User: The target is the protein with UniProt accession Q9VHN3, and the starting design is a 102-residue minibinder.

Target: MDPDDDLVLENEAEEIERLQLPEELKKPIDPEEEDERVARIEFNCSGCEMHEMVHYFGRKPPFALGVIYPEDNYVMRDPFQPPPPRWQSKPEYYIAMGTKCSICSKTVCKDPGCSFYYTASFCLPCGKEELKNWPPEAQARIRKQMSVSQGRQT

Starting binder: WPSETVIVIIVGDDPEELEEALEEIVEEAERLSLGFIQIKFDGRIIVLVRNLDEFDAERIAELAEELAEELGVEVVVEIVEGLSENEAFRLAYELLMELEEE

Co-folded model of the target and the binder:
């Protein structure tokens, strides 16, 4: 009967702090060992079930040296590529996950079933309302994209 | 449907000419209401213009070629189909590294 109490106590504290929650949230990271490579920003797409922790939200991700987006993006370091040595001054690979809708500010991934871009990014509901104000050619292109995303699901 | 990406790599010795070329390409992308990413580092500029159909992709490529002649910058243009944003970035970076070998 026994020693599991000590382990359980510490593990529970870490699990609680790593919520995210279910248990995803991050435990407090030891400041002395903290690495800028830790993903601390939660990305949850409002149009699908994508959920990820990412490293940056903004136009100029620092680990994607030189990259400038026309609007804020949720960006993560590529988990499948090791970073180049810092002495080589080479850009790191990254993954752009999504952005915020320009109208409602809901977070959406870049999947065409969740968002599209025309002058700015829009979730599908907001984009459908704005579509009516756009040139006919743009309307046709975006409606075709939406139709493929919605009408098949297969 | 529009699934093409135009990769434009601009190289030159004069930062003002590089910025002018970039501005013209970005202005055209904005006029066409296209998504784009600009990447600047160490005297190089990459522009990724995305969500193009074939006609618009050729228009952007032609503009880039015209700017190279008018501004005296070196331009490399690649039109690719079916790449994600991240795949297009990786290809653009590899193309730039090949230029550095010359």
């Amino acid at each position: 009967m026994d020693p599991d109490d000590d382990l359980v106590l510490e593990n529970e504290a870490e699990e609680i702090e790593r919520l995210q929650l279910p248990e995803e949230l991050k435990k407090p990271i030891d400041p002395e060992e903290e690495d800028e490579r830790v993903a601390r920003i939660e990305f949850n797409c409002s149009g699908c079930e994508m959920h990820e922790m990412v490293h940056y939200f903004g136009r100029k991700p620092p680990f994607a040296l030189g990259v400038i987006y026309p609007e804020d993006n949720y960006v993560m370091r590529d988990p499948f590529q090791p970073p180049p040595p810092r002495w080589q001054s080479k850009p790191e690979y990254y993954i752009a996950m999504g952005t915020k809708c320009s109208i409602c500010s809901k977070t959406v991934c870049k999947d065409p079933g969740c968002s599209f871009y025309y002058t700015a990014s829009f979730c599908l509901p907001c984009g459908k309302e704005e579509l009516k104000n756009w040139p006919p050619e743009a309307q046709a292109r975006i409606r075709k994209q939406m139709s493929v995303s919605q009408g098949r699901q297969t | 449907w529009p699934s093409e990406t135009v990769i434009v790599i601009i190289v030159g010795d004069d930062p003002e000419e590089l910025e002018e070329a970039l501005e013209e390409i970005v202005e055209e992308a904005e006029r066409l209401s296209l998504g784009f990413i600009q990447i600047k580092f160490d005297g190089r500029i990459i522009v990724l213009v995305r969500n193009l159909d074939e006609f618009d992709a050729e228009r952007i490529a032609e503009l880039a070629e015209e700017l190279a002649e008018e501004l005296g910058v070196e331009v490399v243009v690649e039109i690719v189909e079916g790449l994600s944003e991240n795949e297009a970035f990786r290809l653009a970076y590899e193309l730039l590294m090949e230029l550095e070998e010359e």

What is the site like?

Advisor: It is mostly loops, with some strand and helix, and mixes hydrophobic, polar and charged residues. All structures and binding effects here are model predictions, so experiments might show something different.

User: Each trial mutates the best binder so far, called the reference. What does W1V+F41E do to the start?

Advisor: Binder Trp1 sits in a loop and Phe41 in the second strand. The start has no reliably modelled position on the target, so neither has contacts to describe. The pair is predicted to be damaging. The variant cannot be placed reliably either, so contacts offer no explanation, and the start remains the reference.

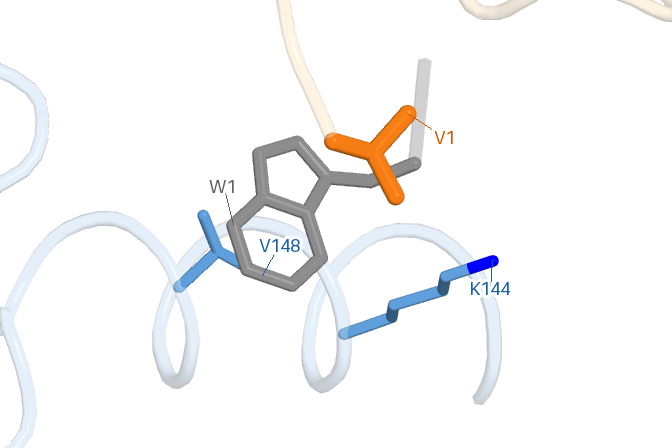
W1V is shown near target Lys144 and Val148, with the old side chain gray, the new one orange and target residues blue. The close-ups each come from a single predicted structure, whose polar contacts are dashed; the discussion ignores those that don't recur across predictions.

User: What about N51F+Y93N?

Advisor: These mutations change binder Asn51, in a loop, and binder Tyr93, in the third helix, whose partners are likewise unknown. The combination is predicted to be damaging and is dropped. Placement is still uncertain, leaving the cause open.

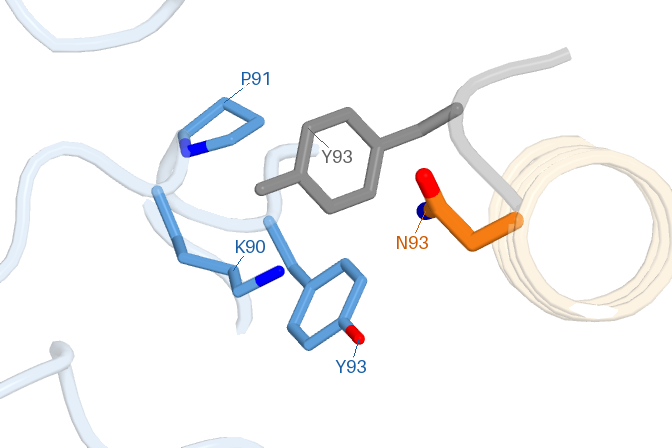
The binder's Y93N is shown with target Lys90, Pro91 and Tyr93.

User: How does F41I+R90M fare?

Advisor: It replaces binder Phe41 in the second strand and Arg90 in the third helix, again without trustworthy prior contacts. The pair is predicted to be strongly advantageous and becomes the reference.

The binder now has a well-defined position, with Ile41 against target Leu65 and Met90 against target Pro91 and Tyr93. Isoleucine may fit beside the leucine better than a large ring or a charged glutamate, while methionine offers the two target rings a flexible, uncharged partner. The trial does not separate their contributions.

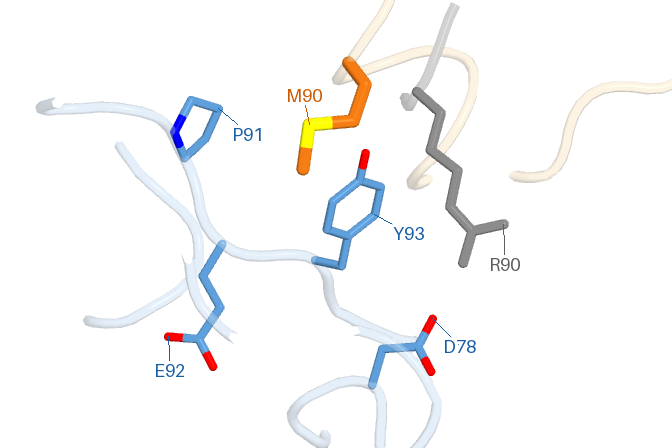
R90M is shown with target Asp78, Pro91, Glu92 and Tyr93.

User: What happens with I39Y+I41F?

Advisor: In the binder's second strand, Ile39 rests against target Gly66 and Val67, and Ile41 against target Leu65. The change is predicted to be severely damaging, and both isoleucines stay. The variant has no dependable placement. Two aromatic rings may be too bulky for the strand to lie along this target loop, though either alone could be responsible.

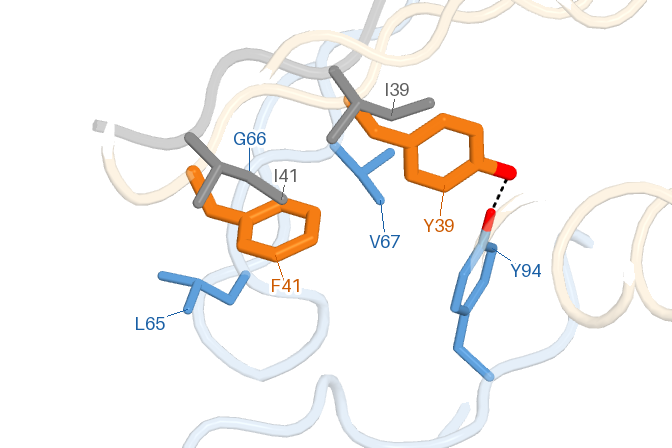
I39Y+I41F is shown with target Leu65, Gly66, Val67 and Tyr94.

User: And N86S alone?

Advisor: Binder Asn86, in the third helix, touches target Tyr93 and Tyr94 and hydrogen-bonds to the latter's backbone. Serine is predicted to be damaging, though with some doubt, and is not kept.

It preserves those contacts, so they do not explain the result. Elsewhere, binder Ile41 loses target Leu65, while new contacts form with target Ile68 and Arg141.

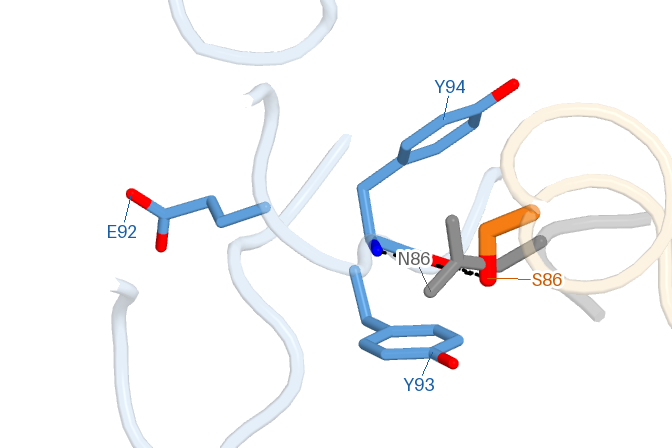
N86S is shown with target Glu92, Tyr93 and Tyr94.

User: What does I41F+F89K do?

Advisor: Binder Ile41 meets target Leu65, while Phe89, in the binder's third helix, nestles among target Val67, Pro91 and Tyr94. This pair is predicted to be highly damaging, leaving the reference unchanged. No clear binding arrangement remains. Burying a lysine's charge in that hydrophobic patch would plausibly be costly, but restoring Phe41 may also contribute.

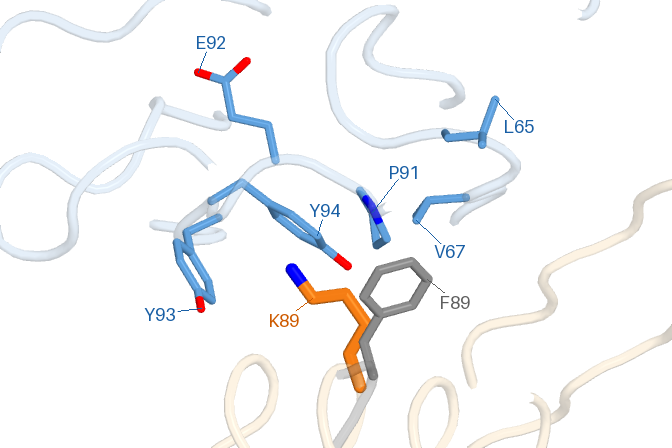
F89K is shown with target residues including Val67, Pro91 and Tyr94.

User: How does I41F+F89Q compare with the reference?

Advisor: It replaces the same binder residues, which cover target Leu65, Val67, Pro91 and Tyr94. It too is predicted to be highly damaging and is discarded, again without a reliable placement. Glutamine is neutral, so charge alone cannot explain both trials. The shared cause could be losing the ring at position 89, adding one at 41, or both.

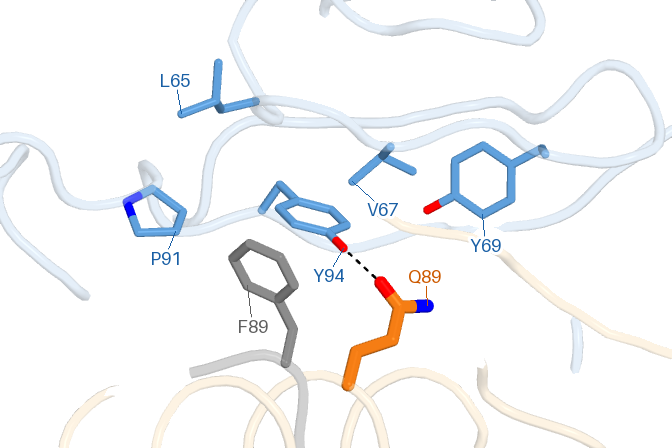
F89Q is shown with target Leu65, Val67, Tyr69, Pro91 and Tyr94.

User: What about G35M?

Advisor: Gly35, in a binder loop, only grazes target Tyr117. Methionine is predicted to be advantageous and joins the reference. It lies against Tyr117, and binder Trp1 gains contact with target Gln145. The likely benefit is that a flexible, sulfur-containing side chain covers aromatic surface that glycine cannot reach.

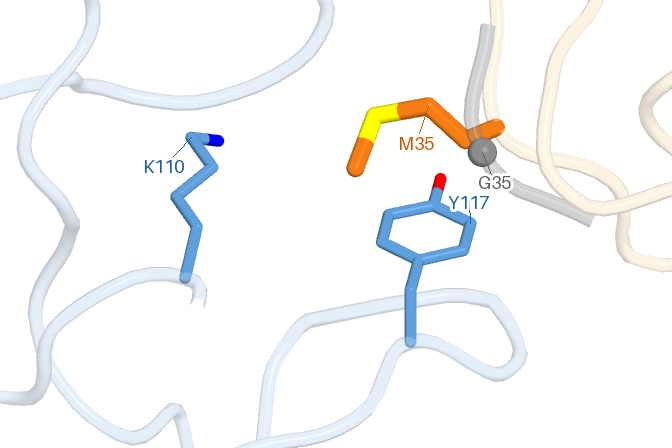
G35M is shown with target Lys110 and Tyr117.

User: What comes of S33A+M35W+F89Y?

Advisor: Binder loop residues Ser33 and Met35 touch target Tyr118 and Tyr117, respectively. Binder Phe89 currently contacts target Leu65, Val67, Pro91 and Tyr94. The set is predicted to be tolerated, with essentially no change, so the reference stands.

Ala33 touches target Tyr118 and Thr119, and its backbone hydrogen-bonds to target Arg141. Trp35 spreads over target Tyr69, Pro70, Glu71, Asn73 and Tyr117. Tyr89 hydrogen-bonds to the backbone of target Leu65 and keeps the other partners. Broader contact brings no net gain here, although opposing effects could be cancelling.

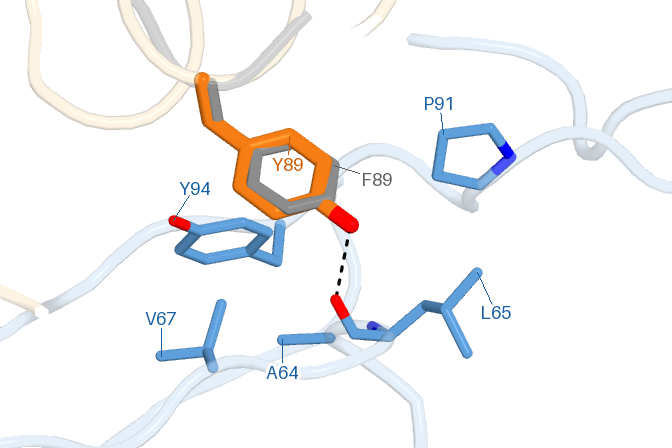
F89Y is shown with target Ala64, Leu65, Val67, Pro91 and Tyr94.

User: And I37W+K40M+N86F?

Advisor: In the binder's second strand, Ile37 touches target Tyr69, while Lys40 lies against target Ile68 and pairs backbone to backbone with target Gly66. Binder Asn86 contacts target Tyr93 and Tyr94. Together the mutations are predicted to be severely damaging and are dropped.

The binder's position becomes uncertain. Methionine can make the same backbone bond as lysine, so crowding by the new rings is a plausible cause, but no mutation is isolated.

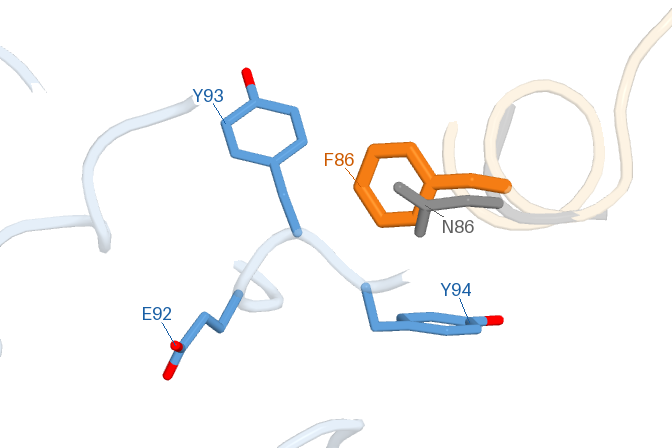
N86F is shown with target Glu92, Tyr93 and Tyr94.

User: What does S33G+Q38I+F55R do?

Advisor: Binder Ser33 touches target Tyr118, and Gln38, in the second strand, shares a backbone hydrogen bond with target Ile68. Phe55, in the binder's second helix, has no consistent target partner. The set is predicted to be advantageous and becomes the reference.

Gly33 bonds backbone to backbone with target Thr119, perhaps helped by glycine's flexibility. Ile38 keeps the bond to target Ile68 and adds hydrophobic contact with it, while Arg55 forms a salt bridge with target Glu137. Binder Trp1 shifts from target Gln145 to Met50, Met97 and Cys109, and binder Phe89 loses target Leu65. Any of the three mutations could supply the gain.

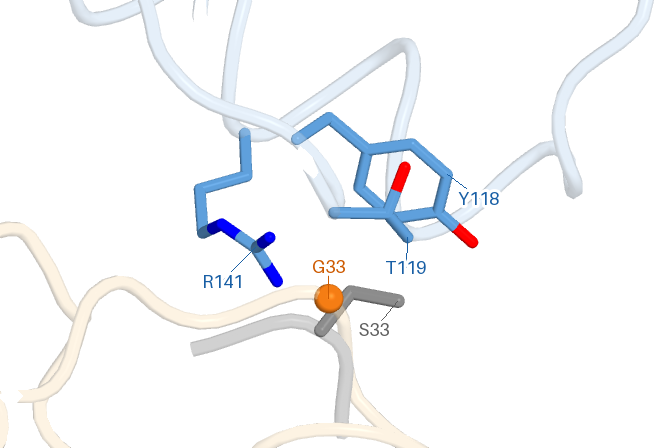
S33G is shown with target Tyr118, Thr119 and Arg141.

User: How does F89I fare?

Advisor: Binder Phe89 sits against target Val67, Pro91 and Tyr94. Isoleucine is predicted to be damaging, so phenylalanine stays. The new side chain only brushes target Val67, Tyr69 and Tyr94, and binder Trp1 also changes partners. Hydrophobicity alone seems insufficient: this patch probably needs a ring's reach and flat face, consistent with the tolerated set containing Tyr89.

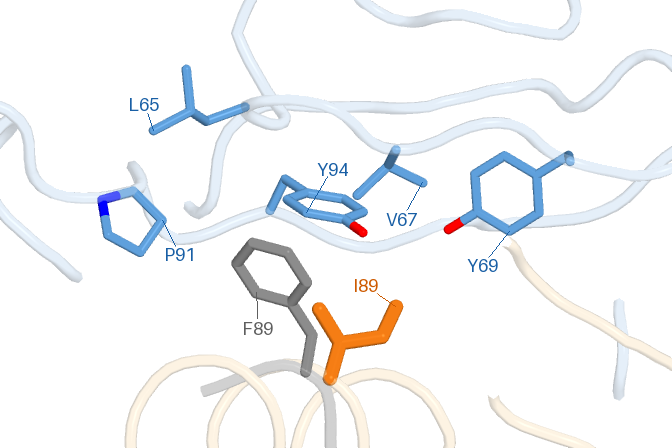
F89I is shown with target Leu65, Val67, Tyr69, Pro91 and Tyr94.

User: What about N86I?

Advisor: Binder Asn86 touches target Tyr93 and Tyr94 and bonds to the Tyr94 backbone. Isoleucine is predicted to be tolerated, about level with the reference, and is not carried forward.

It touches both tyrosines without the hydrogen bond, and binder Arg55 loses its salt bridge. Since serine keeps the bond yet probably fares worse, filling this space with a medium-sized side chain may matter more.

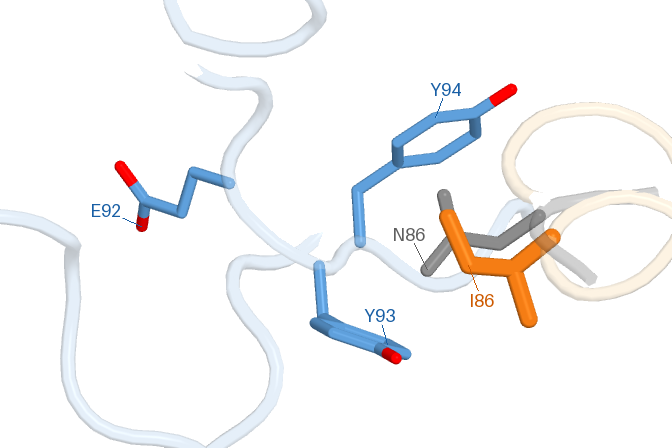
N86I is shown with target Glu92, Tyr93 and Tyr94.

User: What happens with G33Y+N51M?

Advisor: Both binder loop residues make hydrogen bonds through their backbones, Gly33 to target Thr119 and Asn51 to target Gln145. The pair is predicted to be damaging and is not kept.

Tyr33 touches target Tyr118 and Ala138 but lacks the Thr119 bond, and Met51 has no stable partner. Binder Arg55 leaves target Glu137 and sits near the like-charged target Arg141, which loses its bond to binder Leu32 but gains a salt bridge with binder Asp53. The bulky tyrosine may displace the loop, though N51M could share responsibility.

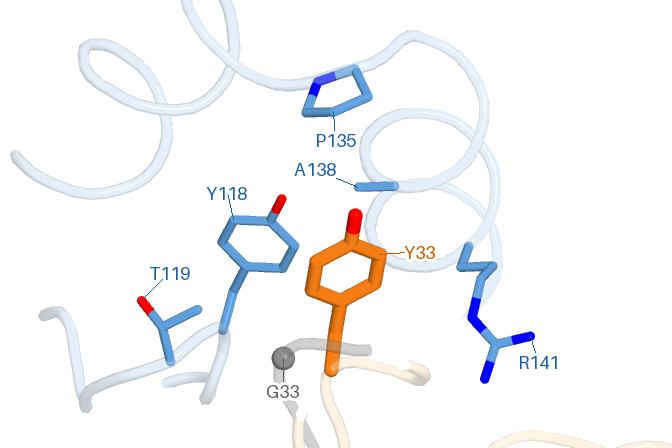
G33Y is shown with target Tyr118, Thr119, Pro135, Ala138 and Arg141.

User: Which design ranks highest overall?

Advisor: The reference carrying S33G+G35M+Q38I+F41I+F55R+R90M. Against the start, this combination is predicted to be strongly advantageous, with a confidently modelled interface.

Final binder: WPSETVIVIIVGDDPEELEEALEEIVEEAERLGLMFIIIKIDGRIIVLVRNLDERDAERIAELAEELAEELGVEVVVEIVEGLSENEAFMLAYELLMELEEE

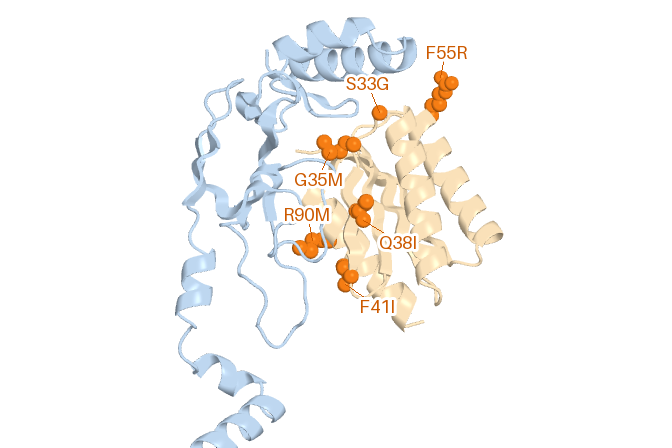
The whole complex is shown with the target pale blue, the binder pale orange and side chains that differ from the start as orange spheres.

User: What does this target want from a binder?

Advisor: The predictions favor a binder strand whose backbone, at positions 38 and 40, pairs with target Ile68 and Gly66, with isoleucines at 37, 38, 39 and 41 covering target Leu65 to Tyr69. Alongside it, they favor a helix presenting an aromatic ring at 89, a medium-sized residue at 86 and methionine at 90 to the patch formed by target Val67, Pro91, Tyr93 and Tyr94. Binder Glu85 adds hydrogen bonds to target Tyr69 and Tyr94, though no trial varies it.

Around this core, they favor a small residue at binder position 33, a sizeable hydrophobic one at 35, and complementary charges, with binder Arg55 and Asp56 facing target Glu137 and Arg141. Single mutations support the preferences at 35 and 89 most directly, while most others rest on combined changes or contacts alone.

The predictions suggest avoiding nonaromatic residues at 89 and, less certainly, bulky rings at 33, 37, 39, 41 and 86.